# Designing a helical minibinder against a Bacillaceae thioredoxin

The target is a thioredoxin family protein from Bacillaceae, and the binder is an 84-residue miniprotein.

Target sequence: MKEWTGDEVSRRIAAEERVIVYLYTPLCGTCQLAKKMMVVAEAALGMEVGMTDLNYAPKLALQYEVESVPCLLIFRNGEVAKRVYAFQSVEHVYHALKDA

Starting binder: NVEIYRRIFRVKLDEEDEKEIIHVIFIMMKSSSDNRGIYARLYKEGDSLYIIITSEDEDFIEEFIDDLRDVIYHNFGAELEEVQ

Here is the predicted structure of the unmutated complex.
Amino acid sequence: MKEWTGDEVSRRIAAEERVIVYLYTPLCGTCQLAKKMMVVAEAALGMEVGMTDLNYAPKLALQYEVESVPCLLIFRNGEVAKRVYAFQSVEHVYHALKDA
Amino acid sequence: NVEIYRRIFRVKLDEEDEKEIIHVIFIMMKSSSDNRGIYARLYKEGDSLYIIITSEDEDFIEEFIDDLRDVIYHNFGAELEEVQ
């Protein structure tokens, strides 16, 4: 996963048919395990997934009503198509990405 | 028998930033409280937001405060002022 700023995420949402972003914060303990799951699933599917430190993307968090981290957002044609807060397994994340 | 550490801060609010500031503190508090026992309470008075941070973990409360200060300054250009 590549680190994106909140502004980069917004630019991609406006320009691309599909945008996939993993949202985290540094002091989030459960985010480390969720990140490992995302890395595995991204590699298995060959999809581009960004990662964003939500502490430094307050406009993004407010605009898309993000309530907690870890969070996976999938955008299609400028709108939220899928929102995942529960990173139960690599298989769960894999299917969320595959069906995007 | 457990010691509770409490720190209180004030930040001046701009109307345009208020919702974003409150939301970012909420996310920081929630993501930290699940693992390390940070609890924050917010209180608005006039043009100021007061942030009351409590924890049983002295080292983690300092780490949280350092991050909060950096986050508020970076996003909003605002300074956290510690109050007594």

The site spans three stretches of the target, mostly loop: T25 to T30, D53 to L62, and E65 to V69. The binder meets them with two helices. None of these binders has been made or assayed, so every structure and outcome is a computed prediction.

Each mutant is built on the incumbent, the best design so far, and compared with it. Changes are always in the binder, and target residues are marked as such.

## Around target L27 and E67

Binder D67, on helix 2, only grazes target L27. Is D67E expected to increase affinity? Yes, an increase is expected, and this mutant becomes the incumbent. The glutamate packs against target L27, which binder E63 lets go, and hydrogen-bonds to target N55. Its extra methylene probably supplies the reach, outweighing the nearby negative charge of target D53.

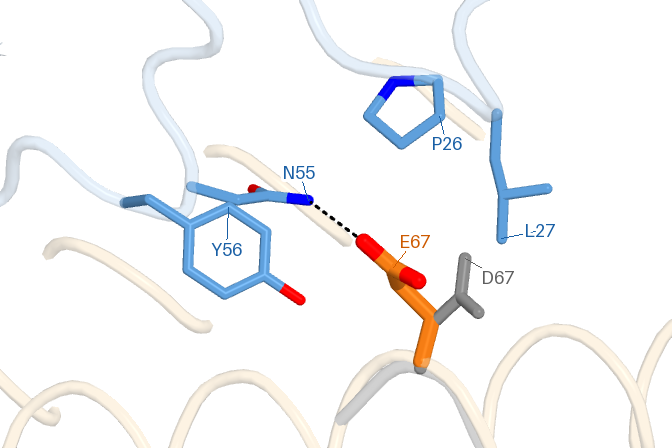
D67E beside target P26, L27, N55 and Y56, with the old side chain gray, the new one orange and the target's residues blue. Only one of the repeated predictions is pictured each time, with dashes for its possible hydrogen bonds; the text goes by what most predictions agree on, which may be fewer bonds.

Could E67Y, which replaces that glutamate and its bond to target N55, weaken the interaction? Yes, it is predicted to weaken it greatly. Yet the tyrosine lies against target P26, L27, N55 and Y56 and hydrogen-bonds to target D53 and N55. These contacts do not explain the loss; perhaps a rigid ring fits here only with strain.

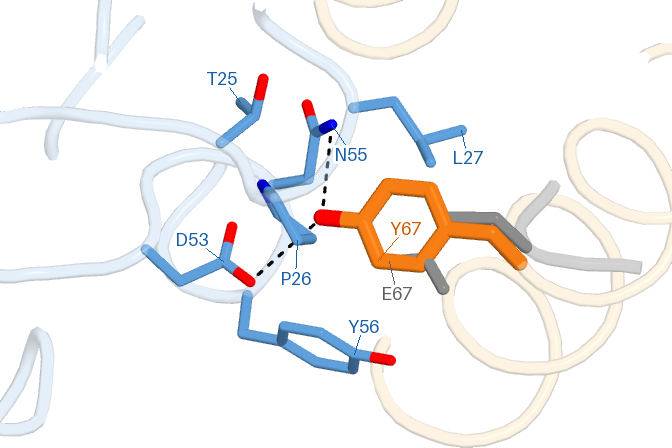
E67Y among target T25, P26, L27, D53, N55 and Y56.

On helix 1, binder I27 rests against target E67. Is the predicted effect of I27L positive, negative or null? Negative. The leucine keeps that contact and adds target S68, while binder F26 also meets target E67. With no contact lost, the cause is unclear, though the position of the side chain's branch may matter.

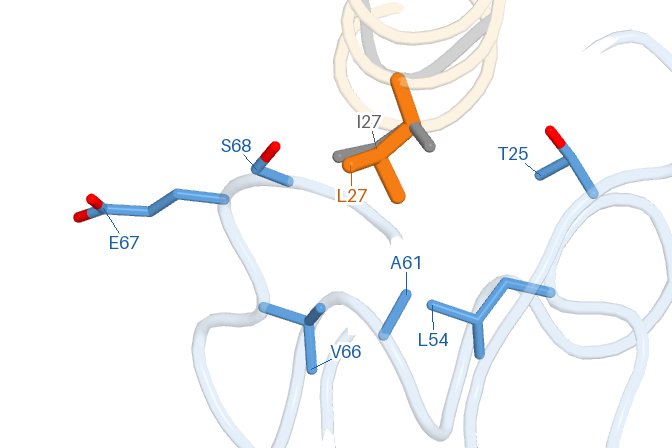
I27L with target T25, L54, A61, V66, E67 and S68.

Binder S32 just brushes target L27. True or false: the S32F mutant is predicted to bind less tightly than the incumbent. True, and by a wide margin. The new ring packs on target L27, but binder F60 loses its hold there, suggesting that the two rings compete for one leucine.

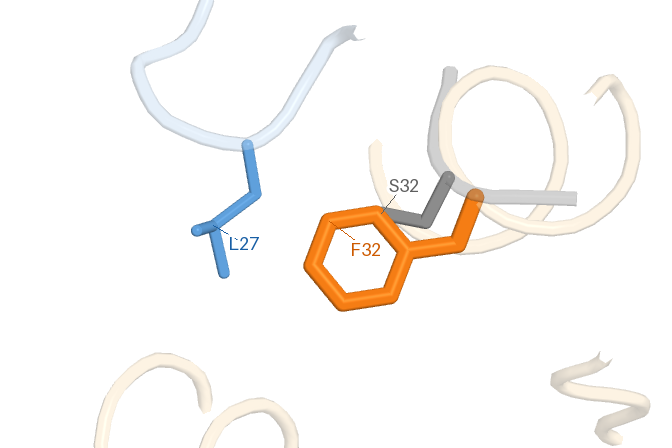
S32F next to target L27.

Binder K19 scarcely reaches target L62, and binder F64 sits against target L27. Is K19E+F64M expected to enhance or reduce affinity? Neither, so the incumbent stays. The glutamate settles on target L62 and the methionine keeps the contact with target L27. Methionine may be an adequate hydrophobic substitute, although the two changes could also offset each other.

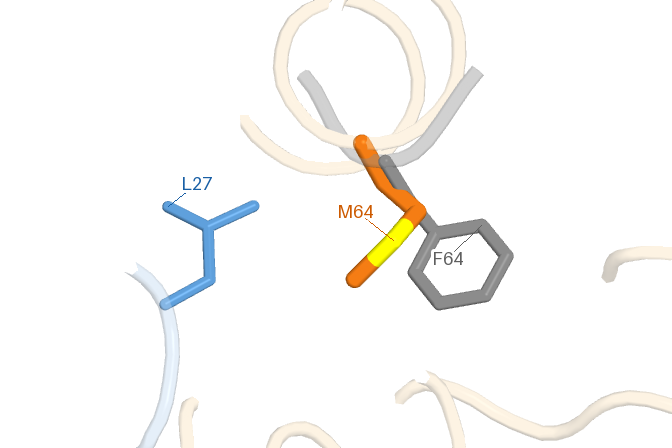
F64M next to target L27.

## The edges of the site

Binder E20 leans on target K59, while binder E63 now hardly meets target L27. With E20A+E63D, would the modelled complex be more or less stable? Much less stable. The alanine touches target P58 and K59, the aspartate remains marginal, and binder D17 forms a salt bridge with target K59. However, binder I27, M28 and K30 lose target E67, N55 and S68, respectively. Helix 1 may have shifted, but we cannot say which change is responsible.

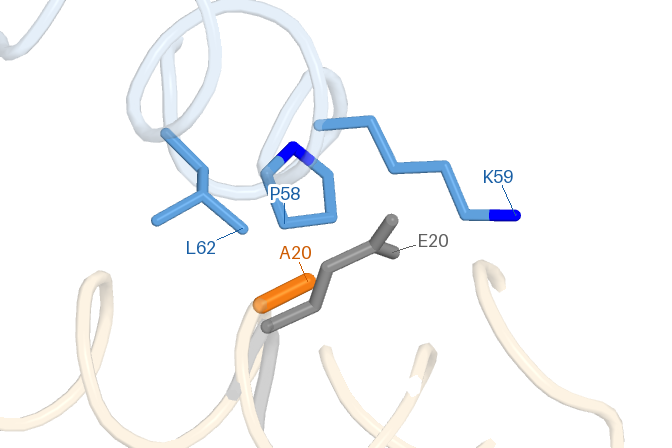
E20A near target P58, K59 and L62.

Binder H23 packs against target A61 and L62 and hydrogen-bonds to the backbone of target V66; binder D34 has no steady partner. Is H23R+D34T expected to raise affinity? Yes, and both changes are carried forward. The arginine bonds to the backbone of target A61 and V66. The threonine bonds to the backbone of target G29 and T30 and packs on the latter. Unlike aspartate, both side chains can readily donate hydrogen bonds, so securing helix 1 at separate points is a plausible explanation. The credit belongs to the pair.

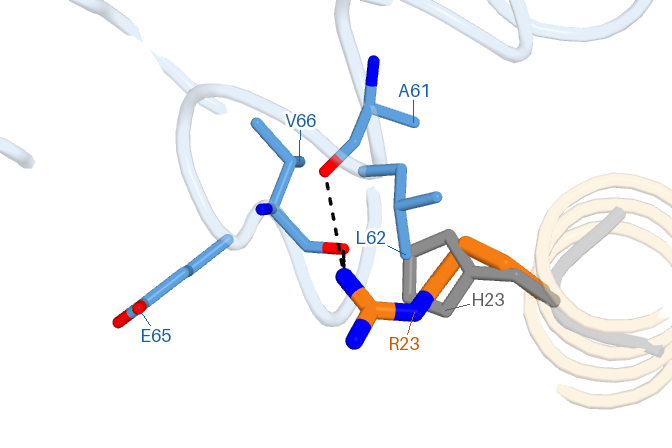
H23R with target A61, L62, E65 and V66.

## Helix 2 along target N55, Y56 and L27

Binder V71 lies against target N55 and Y56. Binder N75 bonds to the backbone of target N55 and touches target P58. Could V71S+N75F weaken the interaction? Yes, the prediction is far worse, and no reliable binding arrangement emerges. We therefore have no new contacts to read. Serine gives up nonpolar surface and a phenylalanine side chain cannot hydrogen-bond, so either might be costly.

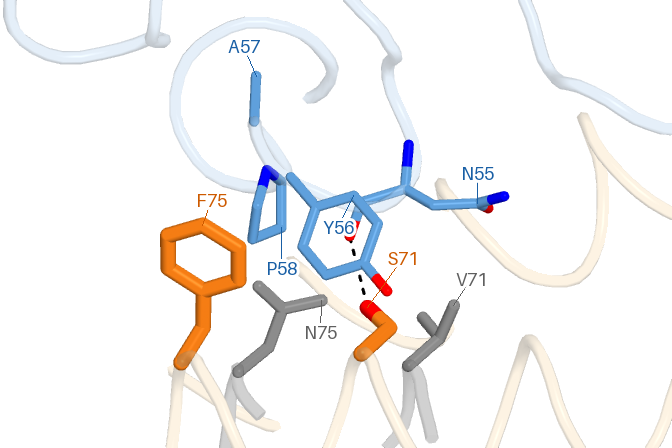
N75F and V71S near target N55, Y56, A57 and P58.

Binder F26 is barely in contact with target E67, while the binder's own E67 bonds to target N55, close to target D53. Is the predicted effect of F26Y+E67F positive, negative or null? Strongly negative. The tyrosine stays peripheral. The phenylalanine covers target P26, L27, N55 and Y56 without the hydrogen bond, and binder E20 loses the salt bridge to target K59 that it has in the incumbent. Together with E67Y, this suggests that rings suit position 67 poorly, though F26Y may contribute.

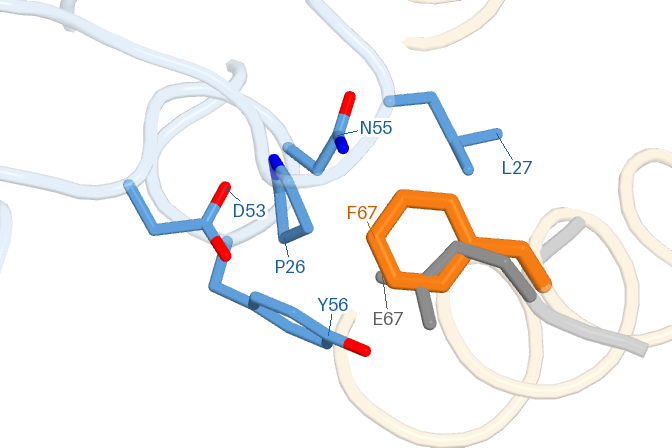
E67F among target P26, L27, D53, N55 and Y56.

Return to binder V71, resting on target N55 and Y56. True or false: V71Y alone is predicted to loosen binding. True, considerably, and again the binder cannot be placed with any certainty. Tyrosine may simply be too large for a space that valine fills.

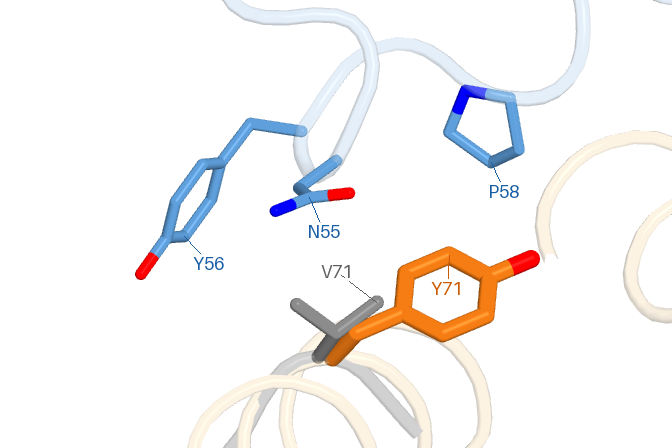
V71Y near target N55, Y56 and P58.

Binder F60 packs against target L27. Is F60N expected to be affinity-enhancing or affinity-reducing? Sharply reducing. The asparagine makes no lasting contact with the target, and contacts along helix 1 rearrange. A short polar side chain probably cannot shield the leucine from water as the ring does.

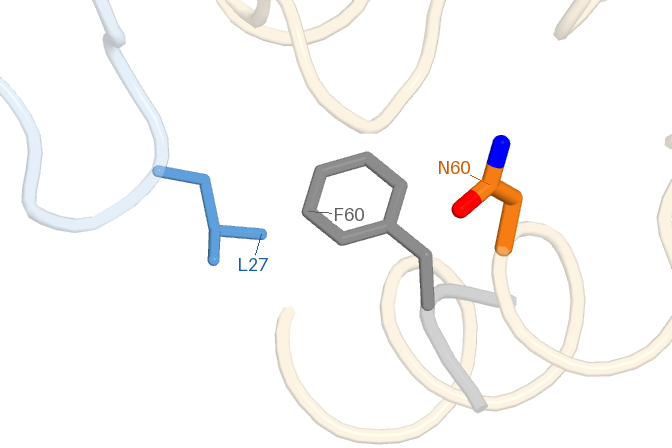
F60N near target L27.

Binder M28 rests on target N55, and binder D70 skims target Y56. Would M28H+D70L make the modelled complex more or less stable? Far less stable. The histidine only grazes target L27 and N55, and the leucine gets no firmer grip on target Y56. Binder I27 also loses target E67 and V69. Methionine's flexible reach may be what is missed, but its effect is not isolated.

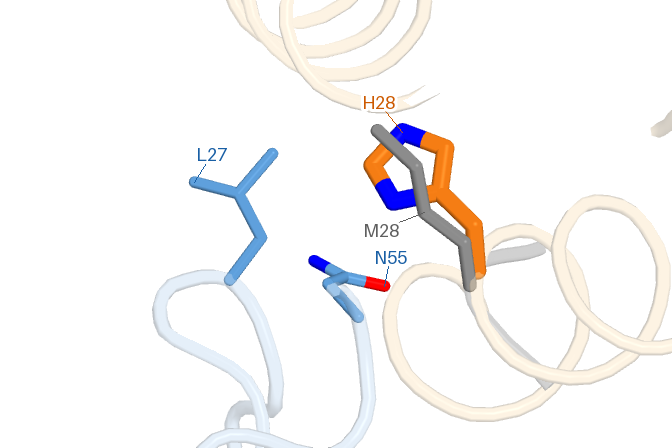
M28H beside target L27 and N55.

Beside that lightly engaged D70, binder H74 packs on target Y56. Is D70P+H74R expected to increase affinity? No; a decrease is expected. The arginine still meets target Y56 and the proline hardly does, while binder T34 and N35 lose bonds to the backbone of target T30 and L27. Proline lacks the amide hydrogen that a helix uses and may distort helix 2, though the arginine could share the blame.

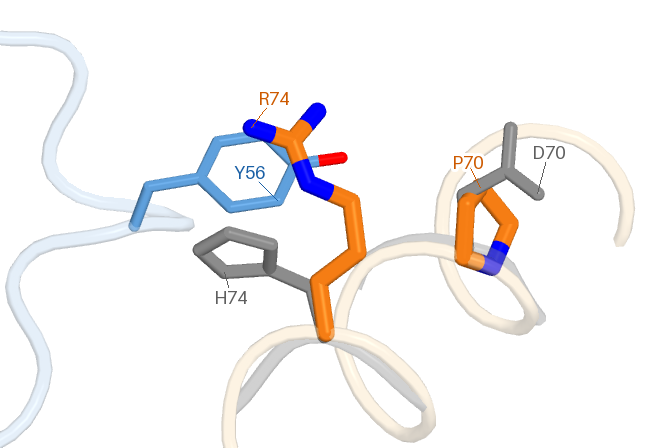
H74R and D70P beside target Y56.

## The polar contacts of both helices

Binder N35 bonds to the backbone of target L27 and touches target G29; binder E67 bonds to target N55. Could N35Q+E67N weaken the interaction? Yes, a large loss is predicted. The asparagine keeps the bond to target N55 and removes the like charge near target D53. But the glutamine no longer bonds to the backbone, and neighbouring binder T34 loses its bonds to target G29 and T30. Side-chain length may matter at either position.

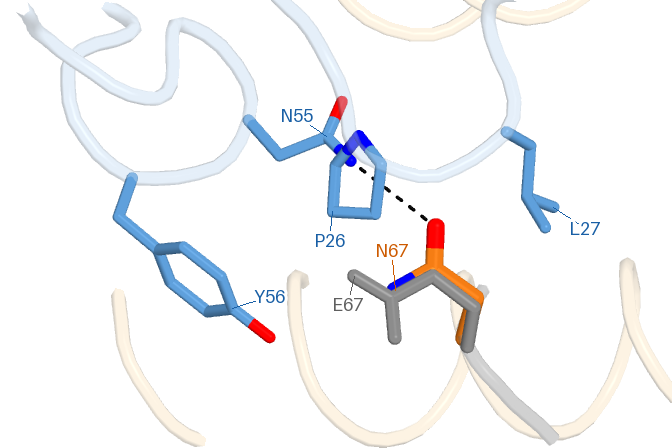
E67N with target P26, L27, N55 and Y56.

Binder E20 packs on target P58 and K59 and forms a salt bridge with that lysine. Is the predicted effect of E20I positive, negative or null? Negative. The isoleucine touches target P58, K59 and L62, but the salt bridge is gone, as is the bond from binder R23 to target A61. Extra nonpolar contact apparently does not repay the lost polar ones.

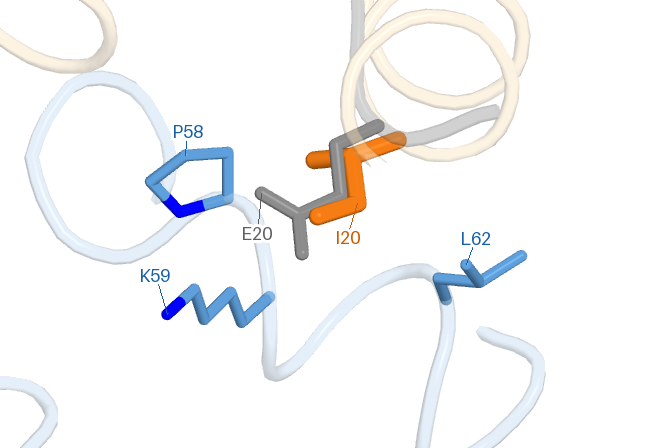
E20I against target P58, K59 and L62.

Binder S31 hydrogen-bonds to target T25, touches target C28 and shares a backbone-to-backbone bond with target G29. Binder H74 lies on target Y56. True or false: S31G+H74Y is predicted to bind less tightly than the incumbent. False; it is predicted to bind more tightly, and both changes are kept. The glycine retains only the backbone bond, and the tyrosine packs on target Y56. Glycine may let the helix sit closer, or the larger ring may cover its partner better; the contacts do not settle which.

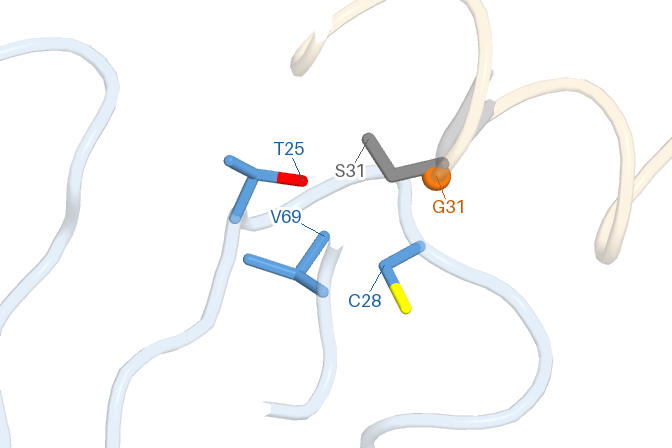
S31G near target T25, C28 and V69.

## The whole interface

The best design carries H23R+S31G+D34T+D67E+H74Y. It is predicted to bind far better than the starting design, and its interface is modelled with confidence.

Final binder: NVEIYRRIFRVKLDEEDEKEIIRVIFIMMKGSSTNRGIYARLYKEGDSLYIIITSEDEDFIEEFIDELRDVIYYNFGAELEEVQ

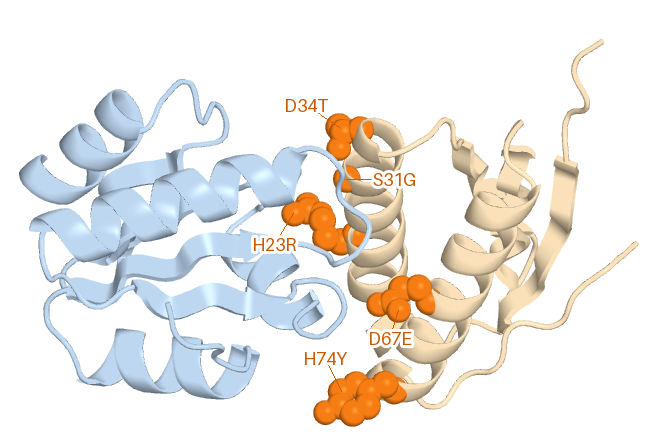
The final complex, with the target pale blue, the binder pale orange and side chains that differ from the start as orange spheres.

What does this target want from a binder? The predictions favor hydrophobic cover for target L27, from binder F60 and F64, with methionine apparently tolerated at 64. Around target N55, Y56 and P58, they favor a slim glutamate at binder position 67, a compact valine at 71, a hydrogen-bonding asparagine at 75 and the methionine at 28.

On helix 1, they favor a glutamate at 20 facing target K59, isoleucine at 27 against target L54, V66 and V69, and donors to the target's backbone in binder R23, T34 and N35. The support for R23 and T34 is joint, as is that for binder G31 and Y74, and binder M28, N35 and N75 are only ever changed alongside another residue.

The predictions disfavor rings at binder positions 32, 67 and 71, a small polar residue at 60, and possibly proline within helix 2. A side chain that touches more of this target often fares worse, so fit appears to matter more than bulk.